# Editing an antibody against ribosomal protein eS27

The site on small ribosomal subunit protein eS27 from Pyrococcus abyssi posed a mixed chemical problem. It consisted mostly of loops, in which acidic and basic side chains lay among cysteines, hydrophobic residues and exposed backbone. An antibody Fv covering such a surface has to fit its shape while compensating polar groups for the water they lose.

Target sequence: MALPRNVIPMPRSRFLRVKCIDCGNEQIVFSHPATRVRCNVCGATLVEPTGGKGIIRAKILEVLE

Starting Fv: VH: QITLKESGPTLVKPTQTLTLTCTVSGFSLTSYMVHWIRQPPGKALEWLGVIFTNGGSRYNAAFMSRLTITKDNSKNQVVLTMNNMDPVDTATYYCARTLEESPAFAYWGQGTLVTVSS VL: DIQMTQSPSSLSASVGDRVTITCKASQDVSFMLAWYQQKPGKAPKLLIYDGSTRHTGVPDRFSGSGYGTDFTFTISSLQPEDIATYFCQQGYSAPKTFGQGTKLEIK

Computed backbone of the complex, before any changes:
């Protein structure tokens, strides 16, 4: 059974290194943002806020400690 | 209200260069990227490329040798330039913007038909 | 490039029928799949994004489902005004790619 919608099992908040699907820019984002996180280069949404764990719309390269 | 409108020539001869301008309203080109998409008569839509908020661009590899997309943020204009036009490039050309929350194209210009013939 | 293959290429149905169109991606596109309606001479109109979310103002009879590579678009009760071509689009990877379309006609 495939996991839905770019889900990484992260019960705790983490910083992530992600790659923007549209432009390829790499950026560090927070897994539980309060506001929409956008790519610094192209403006694409990287993380959509939910009040908790965000919806990740980018390729996750690394989970940071 | 978000709008996009394409303008430029409707007839181009083979080998000539096409220049189309997309004029946008209701949003800033510093905040949203704009895409160019075309549709040959009776065929599927083809994504051509995108201009980023910072002024960089990305092109479909099938067109990148002859395609340039630029913009002027203060004039709300995005410009498509495509060199060496051929009859197979006959299509309706659209500029479009995605939703804020999804890479789905919610906002389209009316489109402009460009015919390439002798 | 991610290819989007639709089935069927055309179909004919009666008013009130349930219509189902499928879209298969050659690679995983996660949930980033949209459905459009296009009438002759008009720009595409977004109906469904993120696989299943209806865009603002789209009637409830239009729905979508799926994840990954296999997606389904459904019109629960066909209306006369639904005559159009319908197509899918993946937004996961550049170049953004579109299905070839399904031409829907009323019997």
């Amino acid at each position: 059974m495939a996991l839905p919608r770019n889900v990484i099992p992260m019960p705790r908040s983490r910083f992530l290194r992600v790659k923007c699907i549209d432009c390829g820019n790499e950026q560090i984002v927070f897994s539980h943002p309060a506001t929409r996180v956008r790519c610094n280069v192209c403006g694409a949404t990287l993380v959509e806020p939910t009040g908790g764990k965000g919806i990740i719309r980018a390729k996750i390269l690394e989970v940071l400690e | 209200q978000i709008t996009l409108k394409e303008s430029g020539p409707t007839l181009v001869k083979p080998t000539q260069t096409l220049t189309l301008t997309c004029t946008v309203s209701g949003f800033s080109l510093t905040s949203y990227m704009v895409h160019w998409i075309r549709q040959p008569p009776g065929k599927a839509l083809e994504w051509l490329g995108v201009i980023f908020t910072n002024g960089g661009s990305r092109y479909n590899a099938a067109f990148m040798s002859r395609l340039t997309i630029t913009k002027d943020n203060s004039k709300n204009q995005v410009v498509l330039t495509m060199n060496n036009m051929d009859p197979v490039d006959t299509a309706t050309y659209y500029c479009a913007r995605t939703l804020e929350e999804s890479p789905a194209f919610a906002y389209w210009g009316q489109g402009t038909l460009v015919t390439v013939s002798s | 490039d991610i290819q989007m293959t639709q089935s069927p290429s055309s179909l004919s149905a009666s008013v009130g029928d349930r219509v189902t169109i499928t879209c298969k991606a050659s690679q995983d596109v996660s949930f980033m799949l949209a459905w459009y309606q296009q009438k002759p001479g008009k720009a595409p109109k977004l109906l469904i994004y993120d696989g299943s979310t209806r865009h603002t103002g789209v009637p409830d009879r239009f729905s979508g489902s799926g994840y990954g590579t296999d997606f389904t678009f459904t019109i629960s009760s066909l209306q006369p005004e639904d005559i159009a071509t319908y197509f899918c689009q993946q937004g996961y990877s550049a170049p953004k790619t579109f299905g070839q379309g399904t031409k829907l006609e009323i019997k």

No experiment stands behind these structures or binding outcomes; all are predictions. A script chose the edits and made each candidate from the best design so far, called the template. Residues are numbered sequentially along each chain, not by an antibody convention.

Candidate 1. With heavy-chain proline 103 changed to arginine in CDR-H3, the predicted hold on the target tightened greatly. Proline had made no steady contact. Arginine lay against the target's Ile21 and Asp22, formed a salt bridge with Asp22, and hydrogen-bonded to the backbone of Thr45 and Arg57. Its long reach and multiple hydrogen-bond donors probably let it tie these separate stretches together. This became the template.

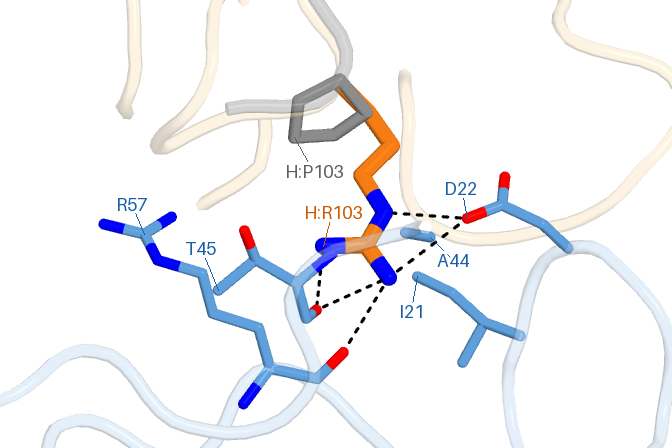
Heavy-chain proline 103 to arginine, with the old side chain gray, the new one orange, and target Ile21, Asp22, Thr45 and Arg57 blue. Dashes in these pictures mark polar contacts in a single prediction; the text goes by what most predictions agree on, which may be fewer bonds.

Candidate 2. Heavy-chain methionine 33 to arginine, in CDR-H1, was computed to be affinity-reducing. Methionine had rested against target Asp22, Cys42 and Ala44. Arginine kept the last two contacts and formed a salt bridge with Asp22, but heavy-chain Phe52 and Thr53 lost contacts with target Val41. Since heavy-chain Arg103 and light-chain Lys96 already paired with that aspartate, another positive charge may have crowded it.

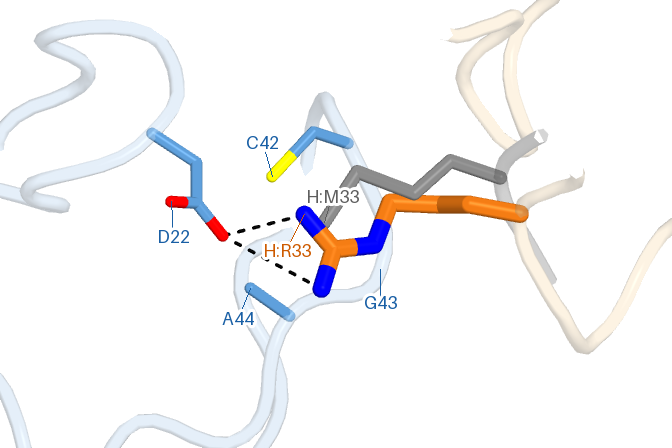
Heavy-chain methionine 33 to arginine, beside target Asp22, Cys42 and Ala44.

Candidate 3. Heavy-chain arginine 103 to threonine gave a binder predicted to be looser than the template. The salt bridge to target Asp22 disappeared along with arginine's other contacts. Threonine, apparently too short to span the gap, made no steady contact in their place.

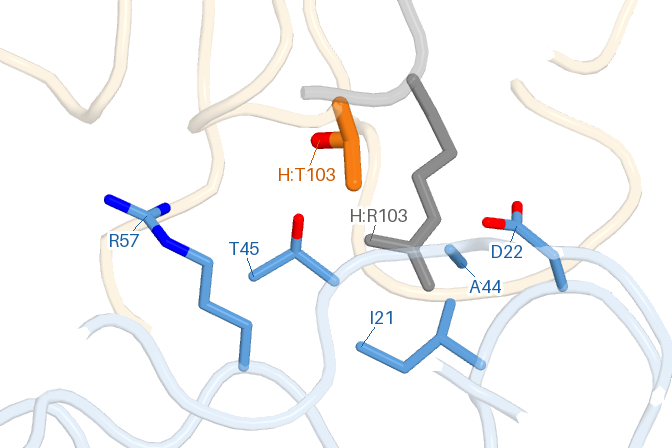
Heavy-chain arginine 103 to threonine, with target Ile21, Asp22, Thr45 and Arg57.

Candidate 4. After heavy-chain arginine 58 was changed to lysine in CDR-H2, modelled affinity stayed about level. Arginine had hydrogen-bonded to the backbone of target Asp22, whereas lysine only grazed that residue. The bond seemed to contribute little, and the template kept its arginine.

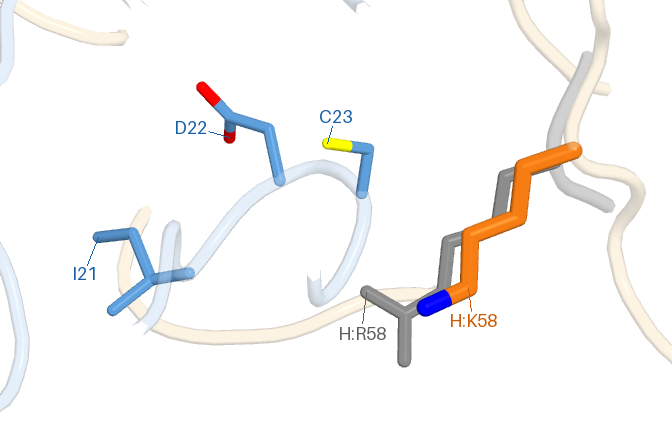
Heavy-chain arginine 58 to lysine, near target Ile21, Asp22 and Cys23.

Candidate 5. Heavy-chain arginine 103 to tyrosine was predicted to weaken binding. Tyrosine merely brushed target Arg57, replacing neither the salt bridge nor the backbone hydrogen bonds. Bulk alone appeared to be no substitute for a flexible side chain with a charged tip.

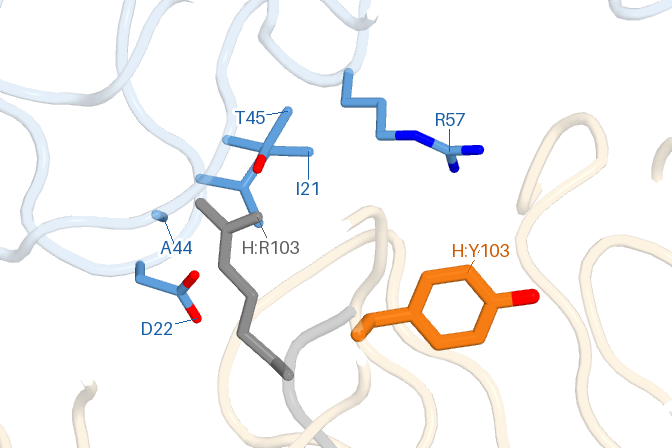
Heavy-chain arginine 103 to tyrosine, with target Ile21, Asp22, Thr45 and Arg57.

Candidate 6. Once light-chain lysine 96 in CDR-L3 became alanine, the antibody was expected to bind more loosely. Lysine's salt bridge to target Asp22 vanished, and heavy-chain Arg103 also lost its hydrogen bond to the backbone of target Thr45. The aspartate seemed best served by a positive partner from each chain, and the template retained both.

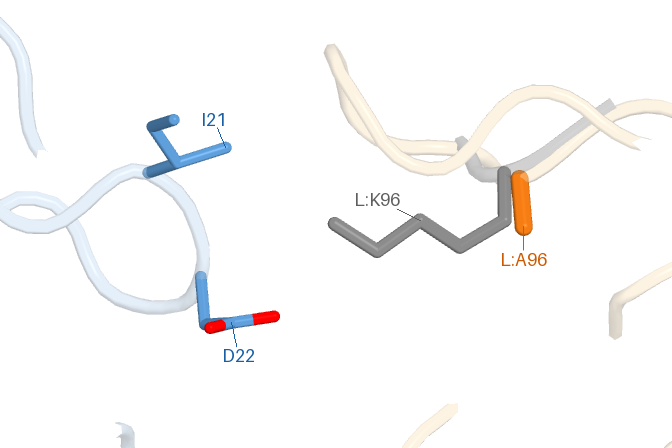
Light-chain lysine 96 to alanine, near target Ile21 and Asp22.

Candidate 7. With heavy-chain glutamate 100 changed to aspartate in CDR-H3, the predicted hold was essentially unchanged. The shorter acid preserved the salt bridges to target Arg36 and Arg38, and its backbone still bonded to Thr45. Either length apparently sufficed, and glutamate stayed.

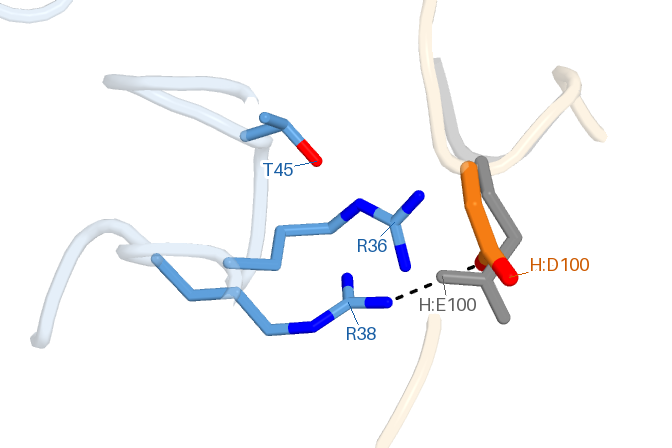
Heavy-chain glutamate 100 to aspartate, with target Arg36, Arg38 and Thr45.

Candidate 8. Heavy-chain glutamate 101 to proline, also in CDR-H3, was computed to be slightly affinity-enhancing. Glutamate had offered only a hydrogen bond from its backbone to target Arg57, while proline nestled against Thr45, Glu48 and Arg57. Added packing, or removing an acid near target Glu48, may have helped. Nearby, target Arg38 traded its salt bridge with heavy-chain Glu100 for a bond to the backbone of heavy-chain Ser31. The edit was carried forward.

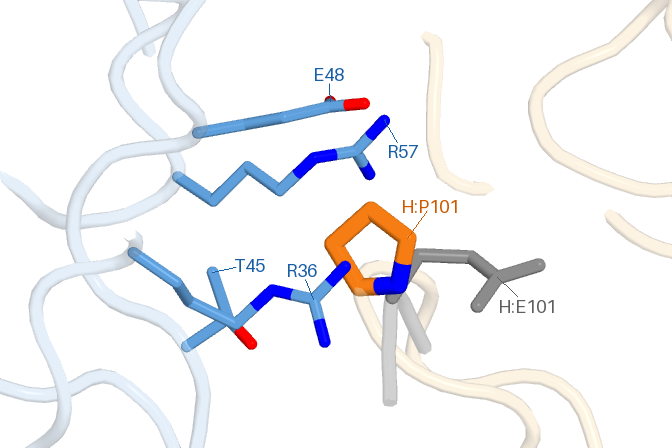
Heavy-chain glutamate 101 to proline, beside target Thr45, Glu48 and Arg57.

Candidate 9. Light-chain tyrosine 92 to valine, in CDR-L3, left predicted binding on par with the template. Valine still touched target Ala2 and Leu3, but gave up tyrosine's contact with Lys59 and its hydrogen bonds to the backbone of Met1 and Ala2. Bonds to a possibly mobile chain end may have been worth little, or new contacts elsewhere may have compensated. The edit was not kept.

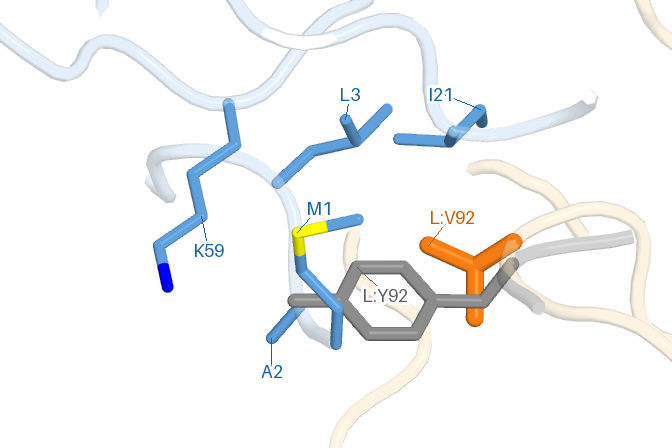
Light-chain tyrosine 92 to valine, with target Met1, Ala2, Leu3 and Lys59.

Candidate 10. After three edits together, heavy-chain proline 101 to tyrosine, light-chain methionine 32 to valine and light-chain tyrosine 92 to methionine, the antibody showed a predicted gain in affinity. Heavy-chain Tyr101 kept proline's contacts, extended to target Arg36 and Pro49, and bonded through its backbone to Arg57. In CDR-L1, light-chain Val32 scarcely reached target Leu3, where methionine had packed against both Leu3 and Ile21. Light-chain Met92 picked up target Ile21, retaining tyrosine's packing but not its hydrogen bonds. The ring's broader coverage was a plausible contributor, but no single edit could be credited. All three entered the template.

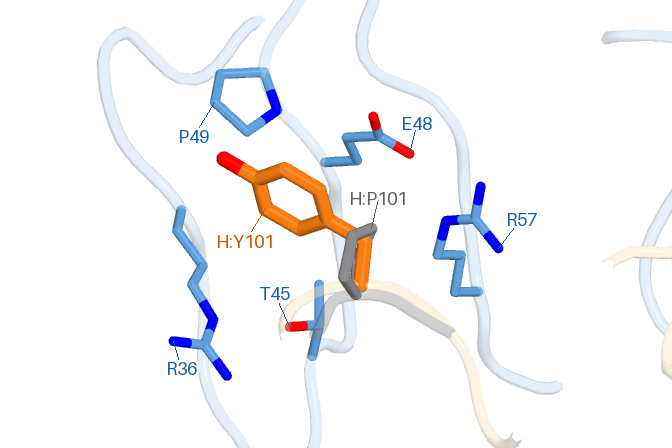
Heavy-chain proline 101 to tyrosine, with target Arg36, Thr45, Glu48, Pro49 and Arg57.

Candidate 11. Heavy-chain threonine 53 to leucine, in CDR-H2, was predicted to weaken binding. Leucine preserved the packing against target Cys42 and Gly43 and the backbone-to-backbone bond with Cys42, but lost the hydrogen bonds to the backbone of Val41 and Gly43. This loop probably suited a small hydroxyl-bearing side chain better than a larger hydrocarbon.

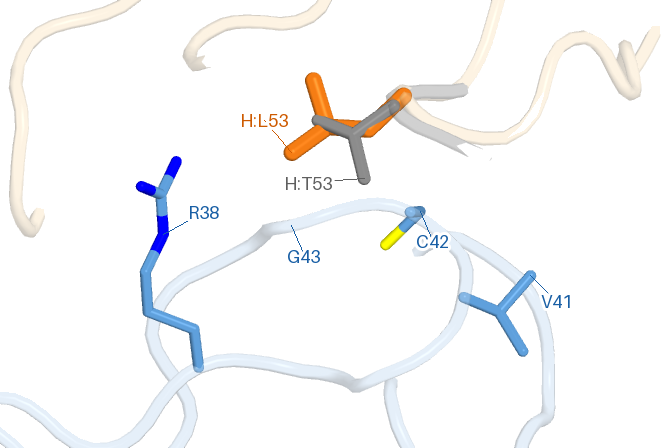
Heavy-chain threonine 53 to leucine, beside target Val41, Cys42 and Gly43.

Candidate 12. Once light-chain serine 30 in CDR-L1 became valine, the antibody was expected to bind much as before. Serine had touched target Leu3 and hydrogen-bonded to its backbone, while valine found no lasting partner. Again, a bond near the target's N-terminus looked dispensable. The template stood.

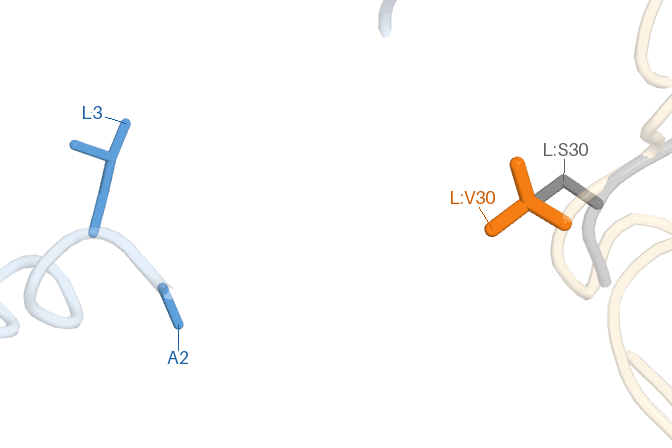
Light-chain serine 30 to valine, near target Ala2 and Leu3.

Candidate 13. With heavy-chain tyrosine 32 changed to aspartate in CDR-H1, the modelled hold stayed about the same. Tyrosine had only skimmed target Arg36 and Arg38, and aspartate formed a salt bridge with Arg38. The cost of taking water from both charges may have cancelled their attraction, as could small losses elsewhere. Tyrosine remained.

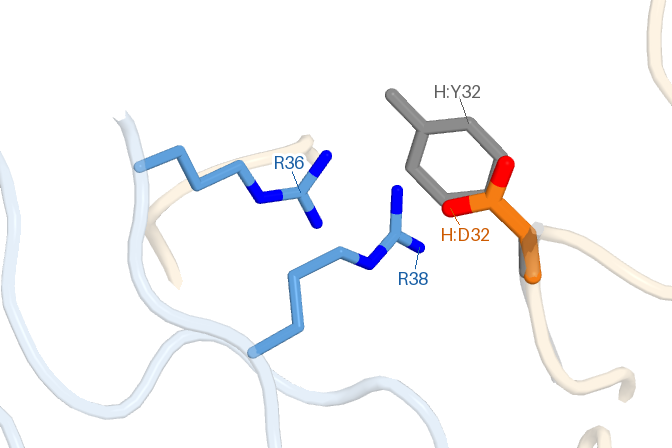
Heavy-chain tyrosine 32 to aspartate, with target Arg36 and Arg38.

Candidate 14. The combined heavy-chain edits threonine 53 to glutamine, asparagine 54 to isoleucine and arginine 103 to methionine were computed to be strongly affinity-reducing. In the template, the first two positions had gripped the target's backbone from Val41 to Gly43, and the third had paired with Asp22. The candidate could not be placed reliably on the target, so its contacts were unknown. Disturbing both regions at once may explain the large loss, though each edit's share could not be separated.

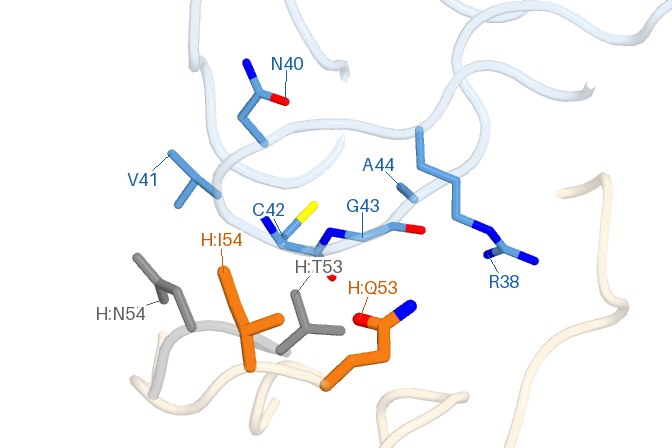
Heavy-chain threonine 53 to glutamine and asparagine 54 to isoleucine, with target Asn40, Val41, Cys42 and Gly43.

Candidate 15. Heavy-chain arginine 103 to glutamine gave a binder predicted to be looser than the template. Glutamine still met target Ile21 and hydrogen-bonded to Asp22, but lacked the salt bridge and the bonds to the backbone of Thr45 and Arg57. Taken with threonine and tyrosine, it suggested that this position needed arginine's combination of charge, reach and donors.

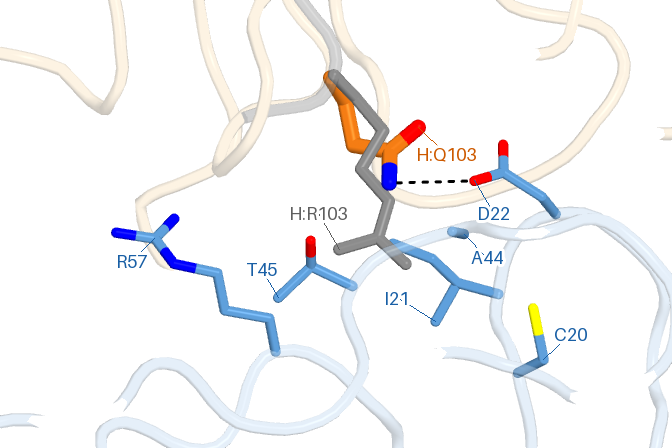
Heavy-chain arginine 103 to glutamine, with target Ile21, Asp22, Thr45 and Arg57.

Candidate 16. After heavy-chain tyrosine 101 was changed to phenylalanine, predicted affinity roughly matched the template's. Phenylalanine covered the same patch and kept the bond from its backbone to target Arg57, implying that tyrosine's hydroxyl added little. The template kept tyrosine.

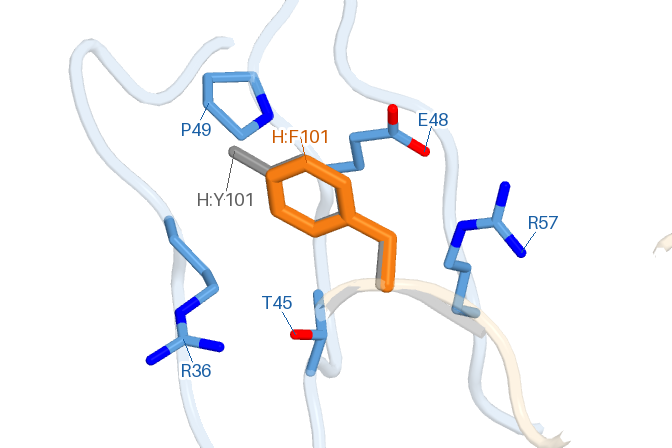
Heavy-chain tyrosine 101 to phenylalanine, with target Arg36, Thr45, Glu48, Pro49 and Arg57.

The best design overall was candidate 10, which differed from the start by heavy-chain Tyr101 and Arg103 and light-chain Val32 and Met92. It was predicted to bind far better than the starting Fv, with moderate confidence in the modelled interface.

Final Fv: VH: QITLKESGPTLVKPTQTLTLTCTVSGFSLTSYMVHWIRQPPGKALEWLGVIFTNGGSRYNAAFMSRLTITKDNSKNQVVLTMNNMDPVDTATYYCARTLEYSRAFAYWGQGTLVTVSS VL: DIQMTQSPSSLSASVGDRVTITCKASQDVSFVLAWYQQKPGKAPKLLIYDGSTRHTGVPDRFSGSGYGTDFTFTISSLQPEDIATYFCQQGMSAPKTFGQGTKLEIK

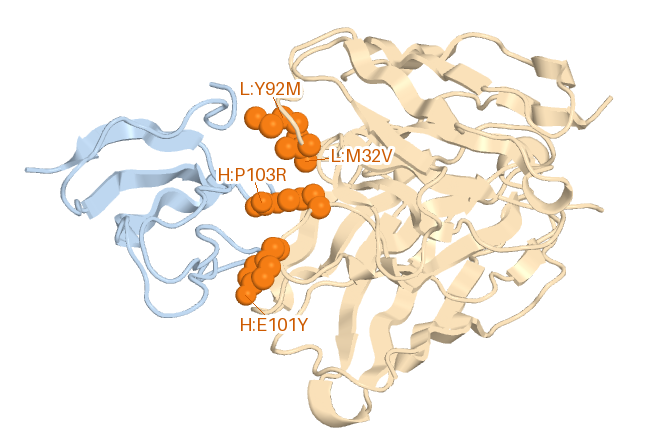
The final complex, with the target pale blue, the binder pale orange and the side chains that differ from the start as orange spheres.

Above all, the predictions favored arginine at heavy-chain 103, sharing target Asp22 with light-chain Lys96 while bonding to the target's backbone. Along the target's loop from Val41 to Ala44, they favored a small hydrogen-bonding threonine at heavy-chain 53, with heavy-chain Met33 packing nearby. Heavy-chain Phe52 and Asn54 also met this loop, though neither was tested alone. Either acid served at heavy-chain 100, facing target Arg36, and either tyrosine or phenylalanine served at heavy-chain 101, over target Thr45, Glu48 and Pro49.

The predictions argued against neutral replacements for either partner of target Asp22, another arginine beside it at heavy-chain 33, and a bulky hydrophobic residue at heavy-chain 53. They gave little reward for an extra salt bridge to target Arg38 or for individual hydrogen bonds to the target's N-terminus.